The target is a DUF2007 domain-containing protein from Bacillota: MNYCENCYHLTNQERCPYCHSAALREVHDDDYCFLITQSAIWCEAIKETLEQHHIVYECIQEMGSGLSLKVGPYLENYHFYVPYHQYAQAQELMKRFEDSQ

The starting binder is an antibody Fv: VH: EVQLQESGPSLVKPSQTLSLTCSVTGDSVTSGSGSWIRKFPGNKLEYMGYISSGGSTYYHPSLKSRISITRDTSKNQYYLQLNSVTTEDTATYYCARSLFKYWGQGTSVTVSS VL: DIVLTQSPATLSVTPGDSVSLSCRASQSVSDLLHWYQQKSHESPRLLIKYASTLESGIPSRFSGSGSGTDFTLSINSVETEDFGMYFCQQLLSLPLTFGGGTKLEIK

In silico complex, binder last:
């Protein structure tokens, strides 16, 4: 399993299929891997779910462009990252949020 | 411990604007999403919308033309504004935090001439 | 909008009885369903998270089960303080919606 050092995704490919970087290496147990992106209410539910199961995580808010003048509220996105040794468990827990919107 | 308390008028005339305040203690309004919910006579609950920790809003589609949810981070308060009220807006209004774990006590609002 | 249908509308029981309250969703909500209790003149109280997880401080006589569209709140040996309204809520899709409630009352 390869780890992208640019966008933190896991892949078996020679280039990252998400950011197209060639900066891949073998993943280590303590590498923080991209898990899921969600907005506001579901971000809070994800944090609670991971904490309930004692999964360590980092949550980073991505601010999009500030120019959403005519299309309604600006959508905030929160990106979650977990250590590789907890990644499989975290992924299974995230299935509850697959269709949330 | 997070605590919320709603305040505002208990009586509003039709066509006026309803303005409510939710005062928060024990946590910052910038640390999570604040939601507004109302309960109609007959025990029907309606989710009205939220303001996120970053200040983005969501409004129930049926209210989108008349509702505004804002906050003041220095006062640690959420605000609800509902324009052009009718008697059908008579309800108990609640604010809530932390995926509806913490609720205010509710404030009863009657819309009547 | 996802409609949550609670049944029965009213359930009359004697303290000590065990009861089950139903919540049915118009489409799957995964396990993103919460249960609340609301007594007269009080705000709602969170009982069950994510269909089956008991909230901290809630007595163990409360339990939840189900996934998808059919959900059950169970109270093993109802106590006098349990009488009141019970609501389910889905957290899968905006707008978030509540069920119409079940009134638990003394027989």
């Amino acid at each position: 399993m390869n780890y992208c050092e640019n966008c933190y995704h896991l892949t078996n490919q020679e280039r990252c299929p998400y950011c197209h970087s060639a900066a891949l290496r073998e993943v280590h147990d303590d590498d923080y891997c991209f898990l899921i992106t969600q907005s506001a209410i579901w971000c809070e539910a994800i944090k609670e779910t991971l904490e309930q199961h004692h999964i360590v995580y980092e949550c980073i808010q991505e601010m999009g462009s500030g120019l959403s003048l005519k299309v309604g509220p600006y959508l905030e996105n929160y990106h979650f990252y977990v250590p590789y040794h907890q990644y499989a468990q975290a992924q299974e827990l995230m299935k509850r949020f697959e269709d949330s919107q | 411990e997070v605590q919320l308390q709603e305040s505002g008028p208990s009586l509003v005339k039709p066509s006026q604007t309803l303005s409510l305040t939710c005062s928060v203690t024990g946590d910052s309004v910038t640390s999570g999403s604040g939601s507004w919910i109302r309960k109609f006579p007959g025990n029907k609950l309606e989710y009205m919308g939220y303001i996120s920790s970053g200040g983005s809003t969501y409004y129930h589609p049926s209210l989108k033309s008349r509702i505004s949810i804002t906050r003041d981070t220095s006062k640690n308060q959420y605000y609800l504004q509902l324009n052009s009220v009718t008697t059908e807006d008579t309800a108990t209004y609640y604010c809530a935090r932390s995926l509806f774990k913490y609720w205010g006590q509710g404030t009863s609002v009657t819309v009547s001439s | 909008d996802i409609v949550l249908t609670q049944s029965p509308a009213t359930l009359s029981v004697t303290p000590g009885d065990s009861v089950s309250l139903s919540c049915r969703a118009s489409q799957s909500v995964s396990d993103l369903l919460h249960w609340y209790q609301q007594k007269s003149h009080e705000s709602p109280r969170l009982l069950i998270k994510y269909a089956s997880t008991l909230e901290s401080g809630i007595p163990s006589r409360f339990s939840g089960s189900g996934s998808g569209t059919d959900f059950t709140l169970s109270i093993n040996s109802v106590e006098t303080e349990d009488f009141g309204m019970y609501f389910c809520q889905q957290l899968l899709s905006l707008p978030l919606t509540f069920g119409g409630g079940t009134k638990l009352e003394i027989k």

Numbering is sequential along each chain. The heavy chain initially meets the target's helical A40, I41, E44 and A45, along with Y74, E76 and Y78. The light chain meets target W42, E48 and the C-terminal stretch from R96 to Q101. All structures and binding effects come from computational models, not measurements.

## Mutant 1

Given heavy L99→S, predicted binding drops sharply. The CDR-H3 leucine rests against target E44 and A45, which the shorter serine may fail to cover in this background. The mutant has no reliable model to confirm this.

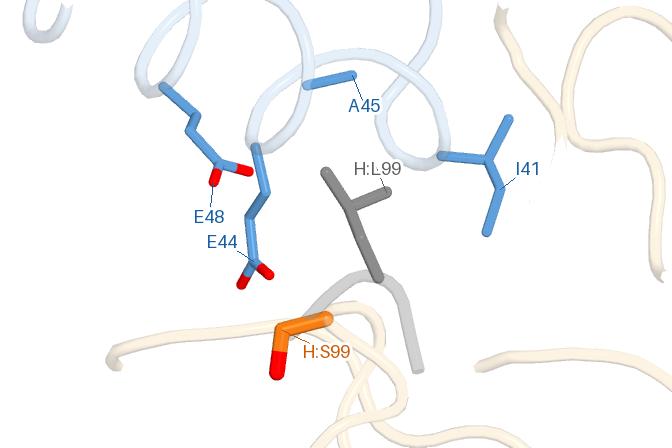
Heavy L99→S near target E44 and A45, with the old side chain gray, the new one orange and target residues blue. The close-ups each come from a single predicted structure, whose polar contacts are dashed; the text goes by what most predictions agree on, which may be fewer bonds.

## Mutant 2

With heavy S52→R, heavy S98→G and light L94→Q, predicted affinity appears far below the baseline's. Originally, heavy S52 hydrogen-bonds to target E76, heavy S98 grazes E44, and light L94 lies against W42. Arginine may be too large at 52, but the complex is too uncertain to assign blame.

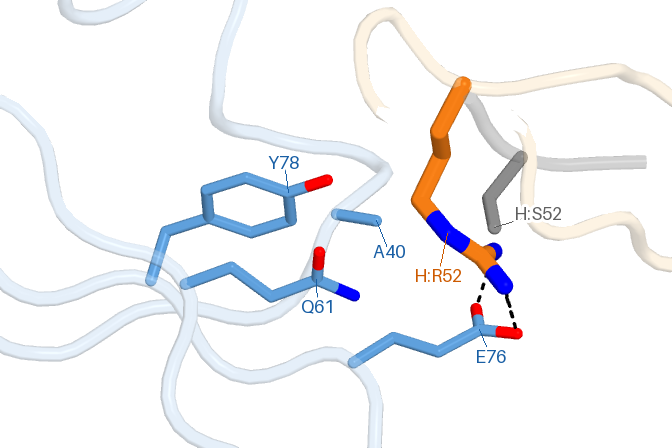
Heavy S52→R near target A40, E76 and Y78.

## Mutant 3

The heavy S56→G, light S30→T mutant's predicted affinity increases, making it the baseline. Heavy 56 trades a hydrogen bond to the target's Y74 backbone for one from its own backbone to E76, perhaps helped by glycine's flexibility. Light T30 retains contact with target R96 and adds a hydrogen bond to its backbone. Either substitution could be responsible.

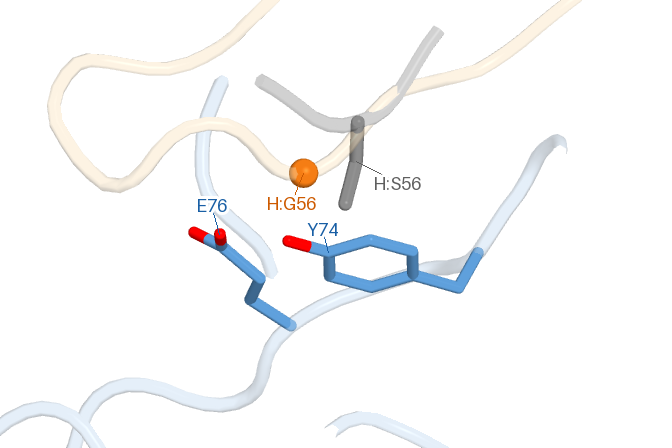
Heavy S56→G near target Y74 and E76.

## Mutant 4

Modelled binding falls steeply given heavy G56→R, T57→L and S98→W. In the baseline, heavy G56 and T57 hydrogen-bond to target E76 and the Y74 backbone, respectively. Each replacement is larger, and leucine lacks threonine's hydroxyl, so crowding or lost bonding is plausible, though no dependable structure emerges.

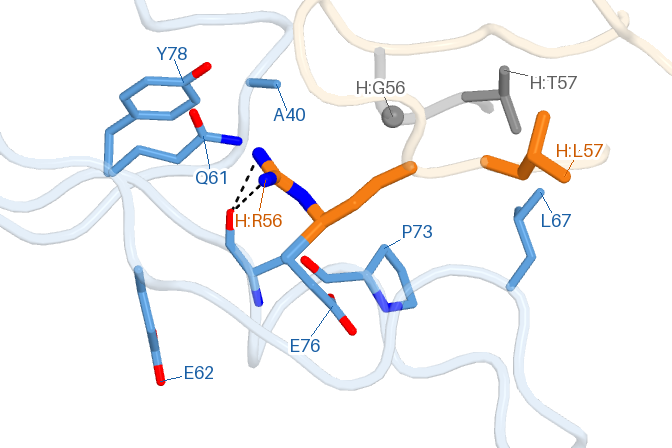
Heavy G56→R and T57→L near target P73, E76 and Y78.

## Mutant 5

Light L92→H appears to have higher predicted affinity than the baseline and replaces it. The CDR-L3 residue keeps its backbone hydrogen bond to target S100, loses that to Q101, and now contacts D99 and hydrogen-bonds to the E98 backbone. A polar ring probably suits this polar, acidic tail better than leucine does.

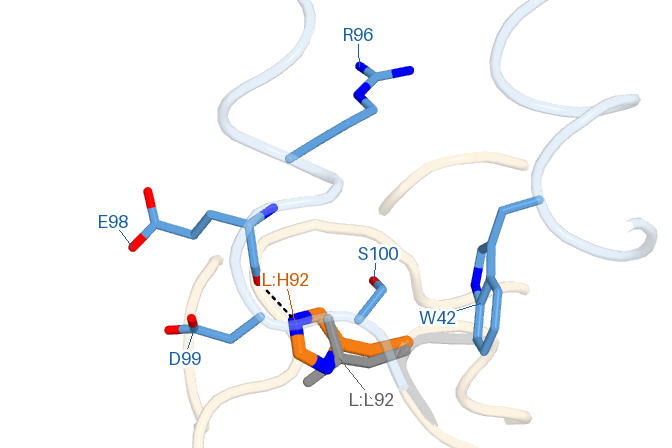
Light L92→H near target E98, D99 and S100.

## Mutant 6

The heavy S33→E, light T30→D mutant's computed affinity decreases greatly. Heavy 33 loses its hydrogen bonds to target E44 and places a negative charge beside it. Light 30 leaves target R96 and sits near the likewise negative D99, while light Y50 loses E48. Repulsion at either new carboxylate could explain the decline.

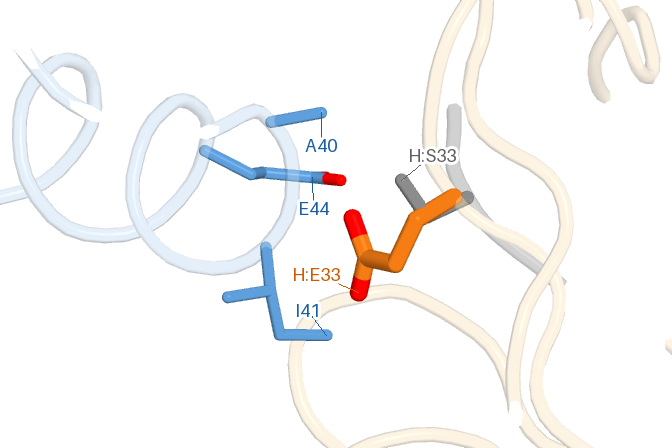
Heavy S33→E near target I41 and E44.

## Mutant 7

Given heavy G54→S, predicted binding stays about level, and the baseline stands. Glycine makes little contact, whereas serine hydrogen-bonds to target Q61, E76 and Y78. The contacts do not explain why this brings no gain.

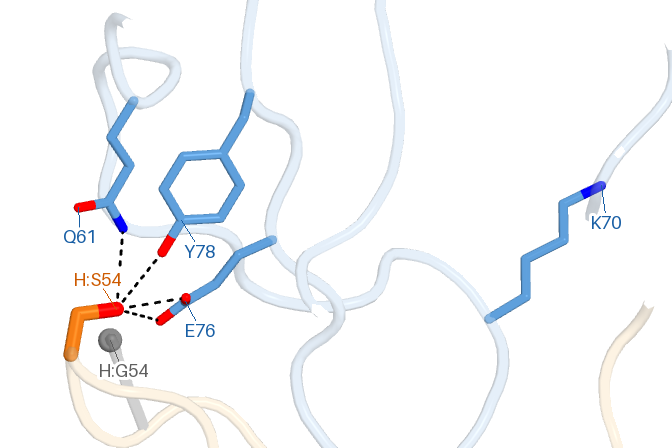
Heavy G54→S near target Q61, E76 and Y78.

## Mutant 8

With heavy G55→P and light L94→W, expected affinity seems much the same, so neither is kept. Heavy 55 remains peripheral. Light W94 preserves the backbone bond to target Q101 but loses contact with W42. Heavy G54 and Y58 gain hydrogen bonds to target E76 as heavy G56 and T57 lose backbone bonds, changes that may offset each other.

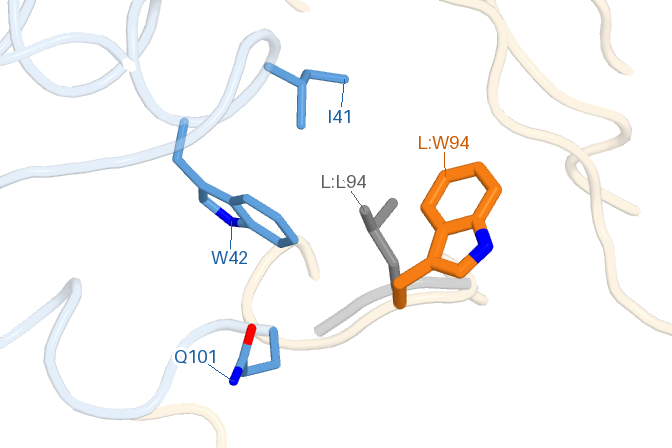
Light L94→W near target I41, W42 and Q101.

## Mutant 9

For heavy S35→Q, heavy G54→H and light L96→Y, predicted affinity decreases markedly. Beforehand, heavy S35 has no stable target contact, heavy G54 only skims the surface, and light L96 meets target I41. The added bulk may not fit, but the binder cannot be placed reliably enough to tell.

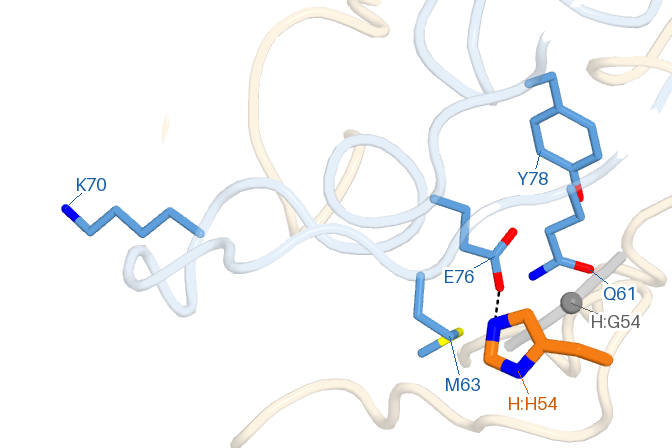
Heavy G54→H near target Q61, E76 and Y78.

## Mutant 10

Modelled binding drops given heavy S52→F and light S93→T. Phenylalanine leans on target A40 but cannot supply serine's hydrogen bond to E76. Heavy S33 and T57 also lose bonds to target E44 and Y74. Light 93 stays marginal, making the heavy substitution the likelier, though unisolated, cause.

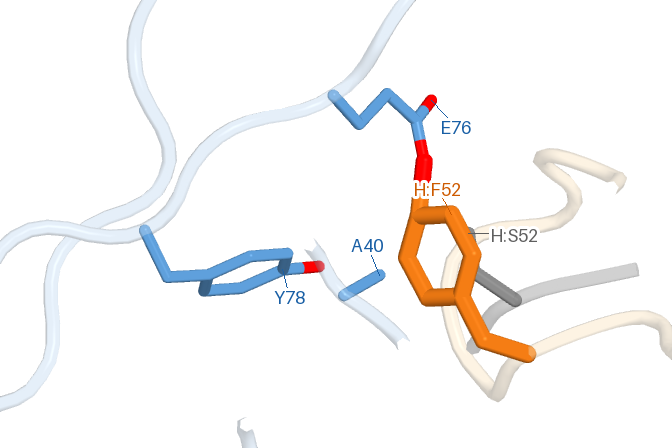
Heavy S52→F near target A40, E76 and Y78.

## Mutant 11

With heavy S33→G, G54→S and L99→S, predicted affinity appears higher, and this becomes the baseline. Heavy G33 keeps only the backbone bond to target E44, heavy S54 hydrogen-bonds to E76, and heavy S99 largely withdraws from E44 and A45. New contacts join heavy Y47 to target I41, heavy Y50 to L75 and light K49 to E48.

Smaller side chains may let the helix settle differently. Tested singly on earlier baselines, G54→S is neutral and L99→S strongly unfavorable, so context evidently matters, and no substitution earns sole credit.

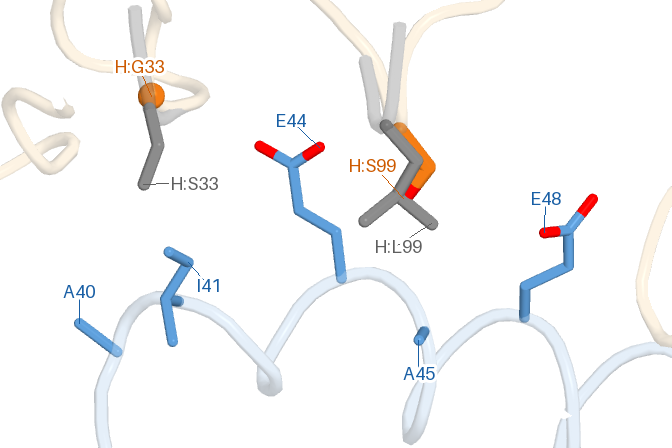
Heavy L99→S and S33→G near target I41, E44 and A45.

## Mutant 12

The heavy S52→A, heavy Y59→D, light T30→V mutant's computed affinity decreases sharply. Heavy A52 loses the hydrogen bond to target E76, and heavy D59 gives up most contact with P73. Light V30 still touches target R96 but no longer bonds to its backbone. Light H92 also loses its E98 bond. The missing hydroxyls and aromatic ring may all contribute.

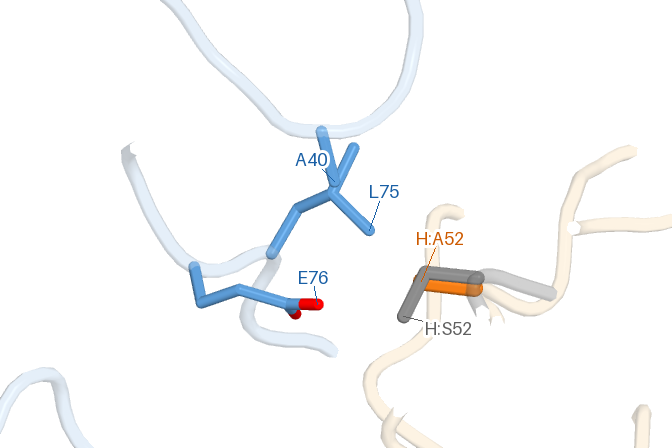
Heavy S52→A near target A40, L75 and E76.

## Mutant 13

Given light T30→D and Y50→M, predicted binding falls far below the baseline. Light D30 loses the bond to the target's R96 backbone and again approaches D99. Light Y50 spans target A45, E48 and R96, hydrogen-bonding to E48, whereas methionine retains only A45. Both repulsion and lost contact are plausible causes.

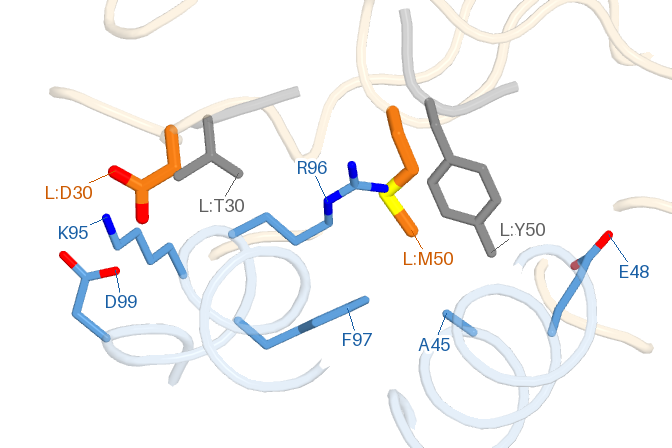
Light Y50→M and T30→D near target A45, E48, R96 and D99.

## Mutant 14

With heavy Y50→S, heavy G56→R and light L94→S, expected affinity seems far lower. In the baseline, heavy Y50 covers target A40, I41 and L75, light L94 meets I41, W42 and Q101, and heavy G56 makes little contact. The serines probably strip away hydrophobic packing, although no trustworthy model shows this or separates out the arginine's effect.

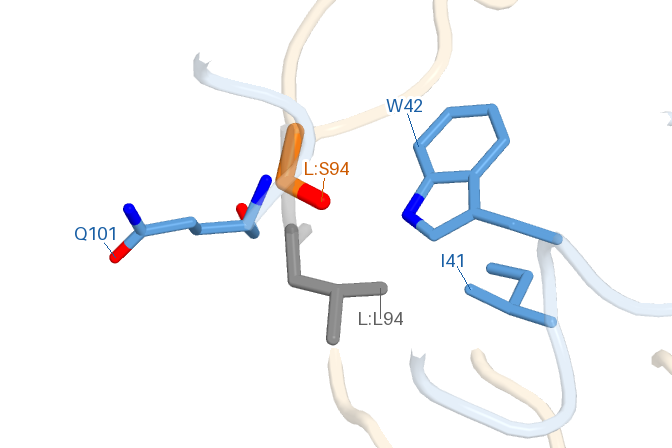
Light L94→S near target I41, W42 and Q101.

## Mutant 15

The heavy G33→Y mutant's predicted affinity decreases greatly. Tyrosine keeps the backbone bond to target E44 and adds contact with I41 and E44, but heavy Y47 loses I41, and heavy Y50 loses A40 and L75. The ring apparently displaces its neighbors' packing, a cost that new hydrogen bonds elsewhere do not repay.

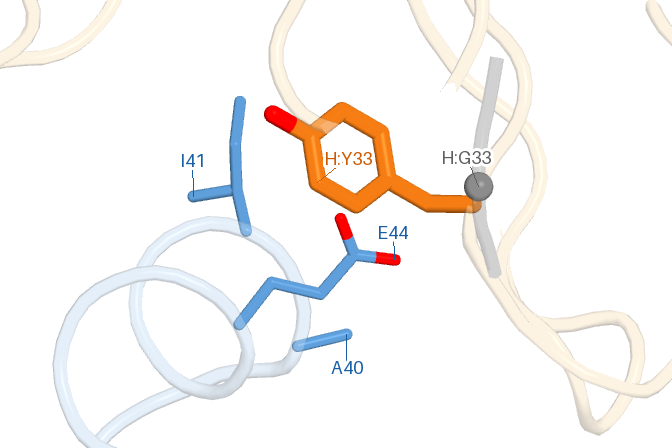
Heavy G33→Y near target A40, I41 and E44.

## Overall result

Mutant 11 is the best design, with a confidently modelled interface and far better predicted binding than the start. It carries heavy S33→G, G54→S, S56→G and L99→S, plus light S30→T and L92→H.

Its sequence is: VH: EVQLQESGPSLVKPSQTLSLTCSVTGDSVTSGGGSWIRKFPGNKLEYMGYISSSGGTYYHPSLKSRISITRDTSKNQYYLQLNSVTTEDTATYYCARSSFKYWGQGTSVTVSS VL: DIVLTQSPATLSVTPGDSVSLSCRASQSVTDLLHWYQQKSHESPRLLIKYASTLESGIPSRFSGSGSGTDFTLSINSVETEDFGMYFCQQLHSLPLTFGGGTKLEIK

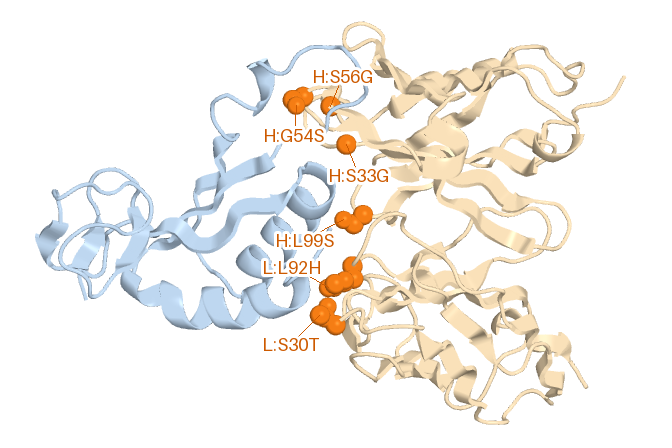
The final complex, with the target pale blue, the binder pale orange and side chains that differ from the start as orange spheres.

The predictions favor aromatic or aliphatic cover over target A40, I41, W42 and L75, supplied by heavy Y47, heavy Y50 and light L94, with heavy Y59 against P73. Heavy 33 is best kept small, its backbone bonding to target E44. Serines at heavy 52 and 54 suit target E76, alongside glycine at heavy 56 and threonine at heavy 57, which pairs with the Y74 backbone.

On the light chain, the favored models set K49 and Y50 against target E48, surround target R96 with T30, D31 and L32, and place H92 along the acidic tail. The predictions disfavor bulk at heavy 33, serine at heavy 99 as a lone change, and, on evidence from combined substitutions, acids facing target E44 or D99, arginine at heavy 56, and replacement of heavy S52 or either chain's Y50.